Nanobody design against the 8-oxo-dGTP pyrophosphatase MutT from Microbacterium

Target sequence: MKAAQLRESAYVIAFTADGSHVLLAPRDDGAGLEIPGGGRDARESIRDAALRETFEETGVTIAGELRKLLVHLDWFFDESDGRMYVSKQHFFIASLPPRTPVSDQSLLTETSSAGDHLNPNDADVIALAFQKRL

Starting nanobody, numbered sequentially rather than by an antibody scheme: QVQLVESGGGLVQAGGSLRLSCAASGSTSGIIALGWYRQAPGKQRELVATINSWGLTMYADSVKGRFTISRDNAKNTVYLQMNSLKPEDTAVYYCRHRIRGLRGSVDYWGQGTQVTVSS

Backbone model:
Amino acid sequence: MKAAQLRESAYVIAFTADGSHVLLAPRDDGAGLEIPGGGRDARESIRDAALRETFEETGVTIAGELRKLLVHLDWFFDESDGRMYVSKQHFFIASLPPRTPVSDQSLLTETSSAGDHLNPNDADVIALAFQKRL
Amino acid sequence: QVQLVESGGGLVQAGGSLRLSCAASGSTSGIIALGWYRQAPGKQRELVATINSWGLTMYADSVKGRFTISRDNAKNTVYLQMNSLKPEDTAVYYCRHRIRGLRGSVDYWGQGTQVTVSS
């Protein structure tokens, strides 16, 4: 039995300064929205992965502080290669200054209803991030 | 399926310029971002520049102000204009297409093109 492979990923929960909106990204399958993020590249720090993934998926450049929120561990079986994976997901909080450029303004989602667009785990993480945003 | 072919590499004197091209064939719907990476001998591959589906760009600090990424959607081609080249820019340059898939994003990579900058 082979040991499970580690995959690291980084996610950013960015709120507008007044907390009224949170930045989301289109899901890869087109069926809604998700927290911006994804896997890190080999020579990339987790922080740099968070910045790159957020930019690629939303056009937002996070210039300020990325604050650590939590690390979530999960595991899954990938049927395509028959291997078990451990997913180590790093979540960060950020604040968007006024007039931060965004590729599409519809990606700024009202914080009060953001959970309606997300799976329950992501919705819970956003709620925690909101509590800790200040 | 997407296949990527890089071109435009070669030998150039320090201070010179090169323009890399990456032509994509196959399905190109669902593009999240197009990028250029490079790998010098004995080092791991690193990001050079990326352009998202809205056309916004981000660069590695080491190339800011010298390199410009751009795309031509009609030709399914992404470019890297490299100016003021330095010997430390010597590497194999790889094109990457990051595309939406049913189970998350999928990366496609080209074969690489050698850039050598002589002092």

All structures and effects on binding described here were computed, not measured.

Trial 1. Met58Phe had a strongly negative predicted effect. In the starting design, Met58 of the binder's CDR2 lay against Arg52 and Phe55 on a target helix. With phenylalanine there, the complex could not be modelled reliably, so the cause of the loss was unclear. The starting design remained the current lead.

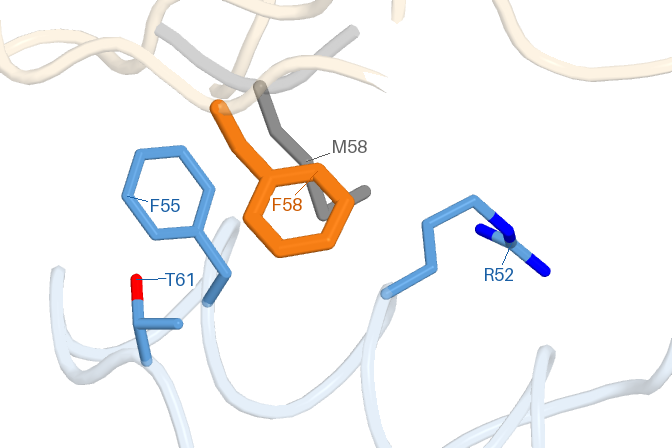
Binder substitution Met58Phe, with the old side chain in gray, the new one in orange, and target Arg52, Phe55 and Thr61 in blue. Dashes in these pictures mark polar contacts in a single prediction; the text follows the consensus of the predictions, so the two can differ.

Trial 2. The predicted effect of Ser105Thr, in CDR3, was negative. Binder Ser105 had made a hydrogen bond through its backbone to Asp28 in a target loop, and the variant had no dependable placement on the target. Threonine's branched side chain may have disfavored the backbone shape needed for that bond. The substitution was dropped.

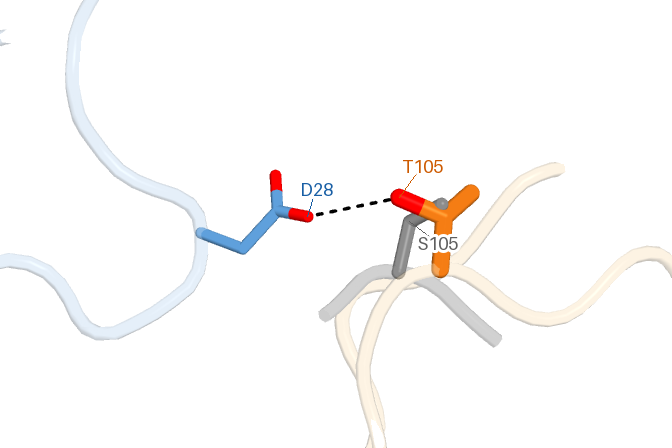
Binder substitution Ser105Thr, shown with target Asp28.

Trial 3. Thr57Ala + Gly104Met gave a positive predicted effect and became the current lead. Binder position 57, in CDR2, only grazed target Phe55 before and after. In CDR3, Gly104 had just brushed target Asp28, whereas Met104 reached Arg7 and Phe76 on the target's strands. A flexible, nonpolar side chain suits an aromatic ring and the aliphatic stem of an arginine. This new packing was a plausible source of the gain, although neither substitution was tested alone.

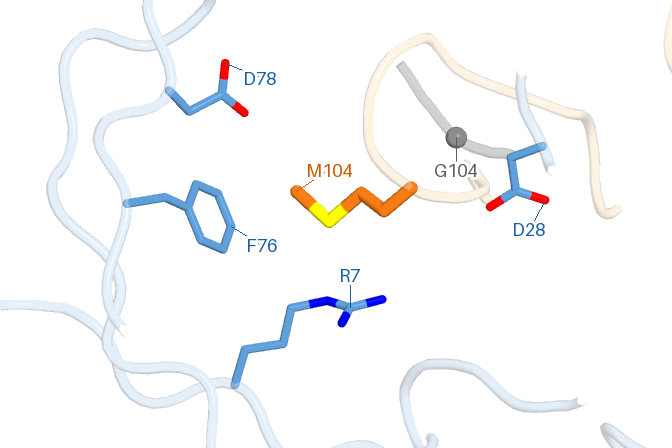
Binder substitution Gly104Met, shown with target Arg7, Asp28, Phe76 and Asp78.

Trial 4. For Asn52Tyr + Ala57Val + Arg96Lys, the predicted effect was strongly negative. In the current lead, binder Asn52 (CDR2) hydrogen-bonded to the target's Phe55 backbone and Ser103 while resting on its Glu56. Binder Arg96 (CDR3) formed a salt bridge with the same glutamate, despite lying near the positively charged target Arg52, and binder Ala57 was peripheral. The variant yielded no reliable complex. A bulky tyrosine or a shorter lysine could have upset the polar network, but no single substitution could be blamed, and none was kept.

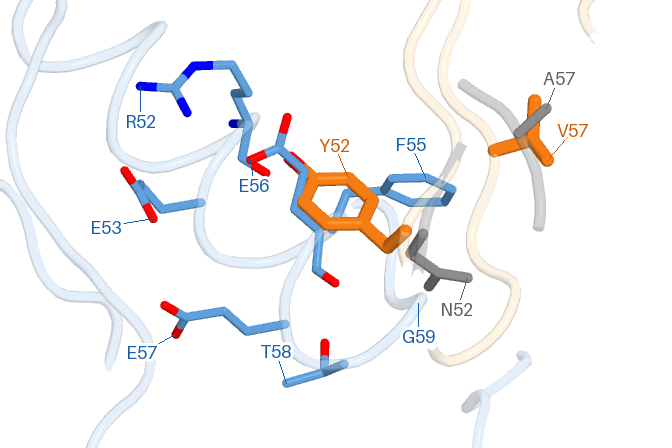
Binder substitutions Asn52Tyr + Ala57Val, with the variant laid onto the earlier design's pose, near target Arg52, Glu53, Phe55, Glu56, Glu57, Thr58 and Gly59.

Trial 5. Ala57Ser was predicted to be neutral. Like alanine, serine at this binder position made only glancing contact with target Phe55, and its hydroxyl found no target partner. The position appeared indifferent to which of these small residues it held. The current lead kept Ala57.

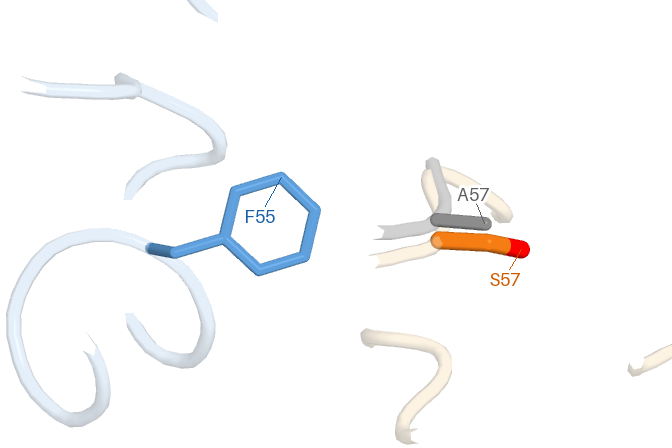
Binder substitution Ala57Ser, shown with target Phe55.

Trial 6. A large negative predicted effect followed Thr50Asn + Leu56Pro. Both of the original CDR2 residues had leaned on target Phe55, and binder Thr50 had also hydrogen-bonded to target Glu56. No trustworthy structure emerged for the variant. Asparagine lacks threonine's methyl group and proline constrains the backbone, so either might have spoiled the fit against the helix. The pair was discarded.

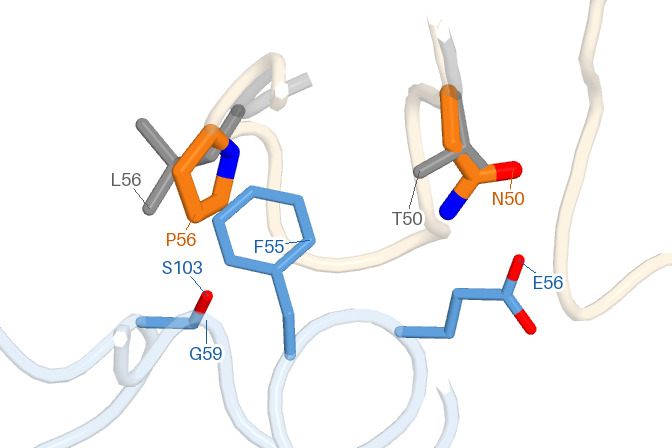
Binder substitutions Thr50Asn + Leu56Pro, with the variant laid onto the earlier design's pose, near target Phe55, Glu56, Gly59 and Ser103.

Trial 7. Trp54Tyr had a negative predicted effect. This CDR2 tryptophan had spanned the target's Pro26, Glu57, Ser103, Asp104 and Leu107, while tyrosine retained only Ser103 and Asp104. The smaller ring apparently could not cover the site, and it gave up the nonpolar surfaces of the proline and leucine. Binder Trp54 was retained.

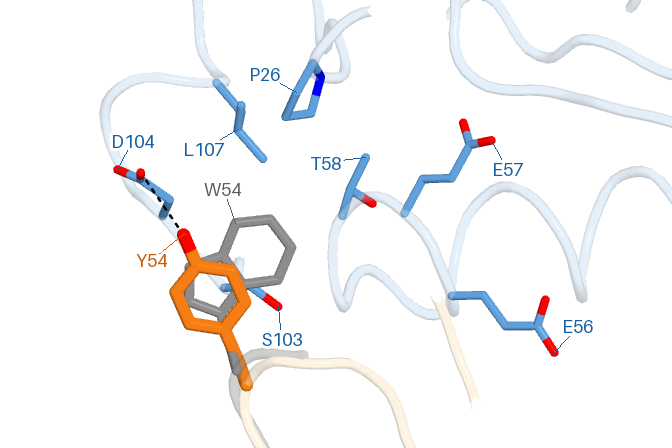
Binder substitution Trp54Tyr, shown with target Pro26, Glu56, Glu57, Thr58, Ser103, Asp104 and Leu107.

Trial 8. With Ile32Glu + Thr50Arg, the predicted effect was sharply negative. Binder Ile32, in CDR1, had sat at the edge of target Asp28, Glu56 and Glu57, where a glutamate would be expected to meet repulsion. Arginine at binder position 50 would have had to fit where a compact threonine met target Phe55 and Glu56. Both explanations remained conjecture, because the variant could not be placed with confidence. The current lead was unchanged.

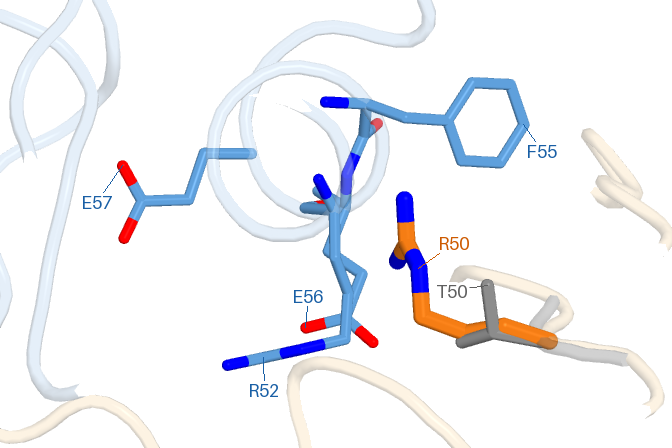
Binder substitution Thr50Arg, with the variant laid onto the earlier design's pose, near target Arg52, Phe55, Glu56 and Glu57.

Trial 9. The predicted effect of Leu56Asp was positive. Binder Leu56 had simply rested against target Phe55. Aspartate preserved that contact and added a hydrogen bond to target Ser103, which suggested that engaging the loop beside the helix was useful. This variant became the current lead.

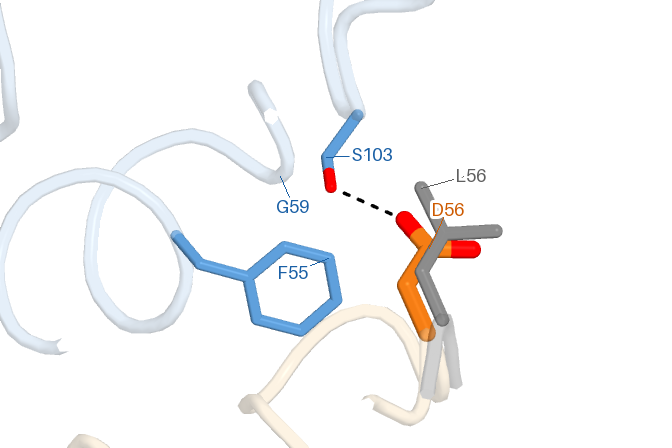
Binder substitution Leu56Asp, shown with target Phe55, Gly59 and Ser103.

Trial 10. Ile32Thr + Leu102Arg produced a strongly negative predicted effect. Binder Thr32 kept a faint contact with target Glu56 but no longer reached Asp28 or Glu57. In CDR3, Leu102 had skimmed target Asp29 and Glu79, yet Arg102 found no stable partner. Elsewhere, binder Arg103 gained a salt bridge to target Asp74, while binder Arg98 lost its bridge to target Glu56. The loop may have traded a central interaction for a less useful one. Neither substitution was carried forward.

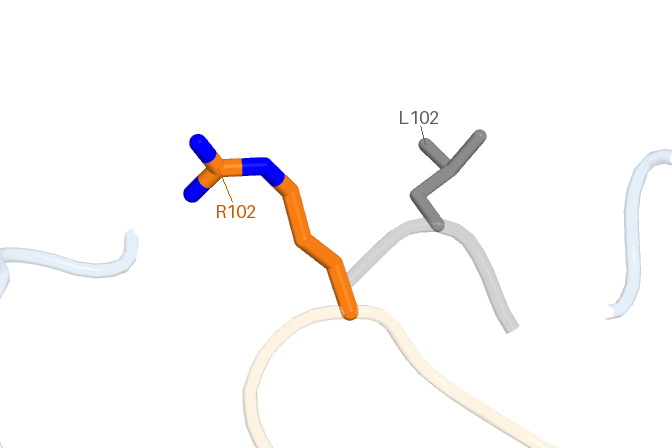
Binder substitution Leu102Arg, with the old binder laid onto the new pose and no target residue close enough to be drawn.

Trial 11. Leu34Glu left predicted binding essentially unchanged. Neither side chain at this CDR1 position was in sustained contact with the target, which probably explained the indifference. The current lead kept Leu34.

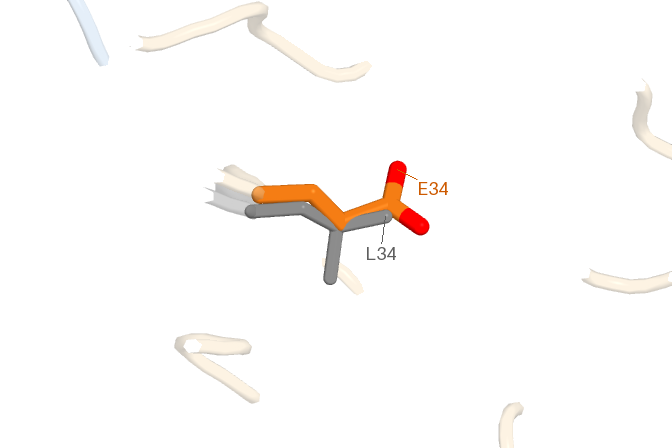
Binder substitution Leu34Glu, with no target residue close enough to be drawn.

Trial 12. For Ile32Tyr, the predicted effect was negative and large. Where isoleucine had made only light contact, the binder's tyrosine hydrogen-bonded to target Glu53 and pressed against Glu56 and Glu57. Binder Arg100 also gained a salt bridge to target Glu57. However, it lost its hydrogen bond to the target's Arg27 backbone, and the bridge from binder Arg98 to target Glu56 disappeared, as in trial 10. The ring seemed to disturb the CDR3 arginines at a cost that the new contacts did not repay. Ile32 stayed.

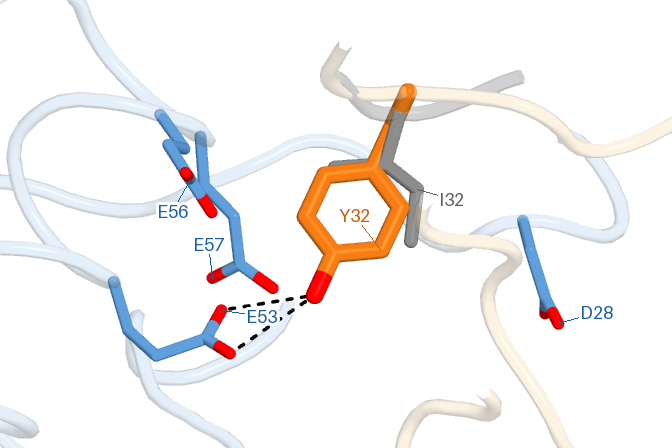
Binder substitution Ile32Tyr, shown with target Asp28, Glu53, Glu56 and Glu57.

Trial 13. Leu34Glu + Met58Trp + Asp107Asn had a positive predicted effect, and all were carried into the current lead. Binder Glu34 again made no lasting target contact. Binder Trp58 lay against target Phe55 but gave up methionine's contact with Arg52. In CDR3, Asp107 had been close to target Asp41, and the neutral Asn107 touched it lightly without that like-charge repulsion. Binder Thr50 and Arg98 also gained packing against target Phe55 and Glu57, respectively. Since Leu34Glu alone had been neutral, the gain probably came from one or both of the other substitutions. The contacts did not explain why tryptophan was accommodated here when phenylalanine had fared so poorly in trial 1.

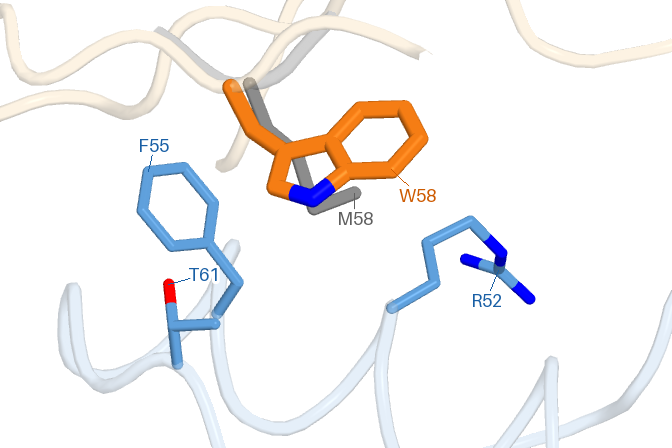
Binder substitution Met58Trp, shown with target Arg52, Phe55 and Thr61.

Trial 14. Asp56Trp was positive in its predicted effect and became the current lead. Binder Asp56 had offered a hydrogen bond to target Ser103. Tryptophan instead spread across target Gly59, Pro101, Val102 and Ser103, and binder Arg103 came to rest against target Asp78. Broad coverage of this partly nonpolar loop surface appeared to be worth more than the hydrogen bond. As in trial 9, the preferred residue engaged more of the loop.

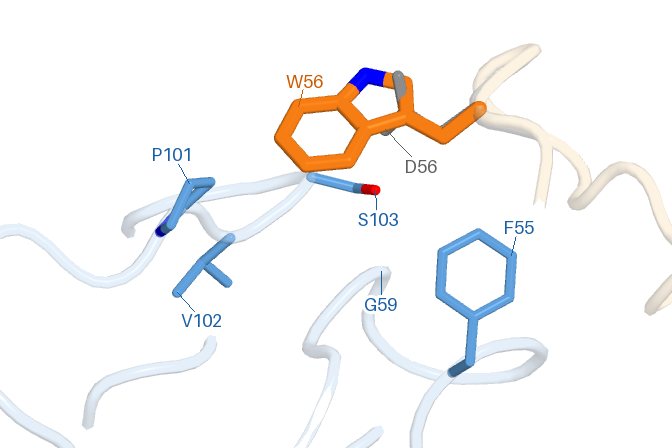
Binder substitution Asp56Trp, shown with target Phe55, Gly59, Pro101, Val102 and Ser103.

Trial 15. The predicted effect of Trp54Tyr + Gly101Asn was strongly negative. Binder Tyr54 again lost target Pro26, Glu57 and Leu107. In CDR3, Asn101 brushed target Asp28, as glycine had, and also Asp29. Packing was lost between binder Thr50 and target Glu56, and between binder Arg103 and target Phe76 and Asp78. The drop exceeded that in trial 7, so removing a flexible glycine may have added to the damage, although the parent designs differed. Both substitutions were dropped.

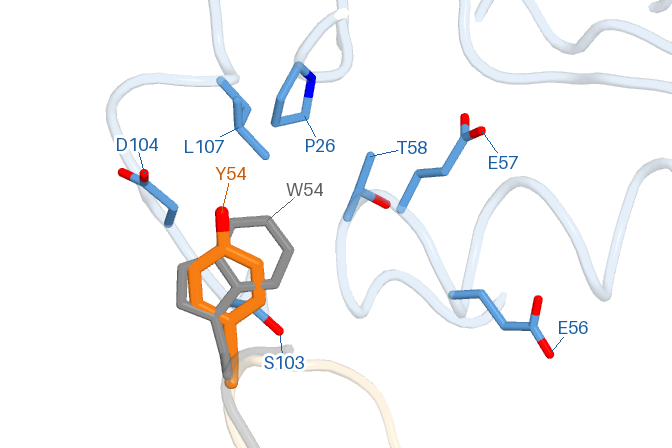
Binder substitution Trp54Tyr, shown with target Pro26, Glu56, Glu57, Thr58, Ser103, Asp104 and Leu107.

The best design overall came from trial 14 and carried Leu34Glu + Leu56Trp + Thr57Ala + Met58Trp + Gly104Met + Asp107Asn. Its interface was modelled with confidence, and its predicted binding was far better than that of the starting design.

Final sequence: QVQLVESGGGLVQAGGSLRLSCAASGSTSGIIAEGWYRQAPGKQRELVATINSWGWAWYADSVKGRFTISRDNAKNTVYLQMNSLKPEDTAVYYCRHRIRGLRMSVNYWGQGTQVTVSS

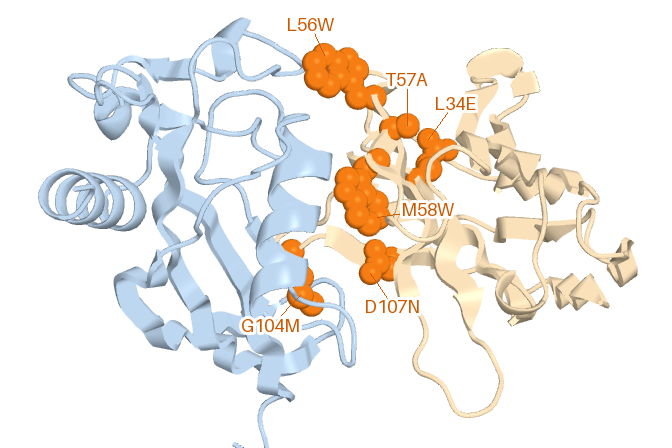
The whole final complex, with the target in pale blue, the binder in pale orange, and side chains that differ from the start as orange spheres.

The predictions favored a binder anchored on the target's acidic helix, with binder Arg96 bridging to Glu56 and binder Arg98 to Glu53, Glu56 and Glu57. The compact, polar binder residues Thr50 and Asn52 supplied hydrogen bonds to target Glu56 and Ser103, respectively. Around this center, large aromatic side chains were preferred: binder Trp54 reached target Pro26 and Leu107, and binder Trp56 covered the target loop from Pro101 to Ser103. Binder Trp58 against target Phe55, a nonpolar Met104 near target Arg7 and Tyr85, and a neutral Asn107 hydrogen-bonded to target Asp41 also fitted, although each arrived with other substitutions. Binder positions 34 and 57 showed little preference in single substitutions.

The predictions argued against binder Tyr32, Tyr54, Phe58 and Thr105. Every variant that altered binder Ile32, Thr50 or Asn52 also did badly, though mostly with other substitutions present. New contacts were not favored when they came at the expense of the salt bridge between binder Arg98 and target Glu56.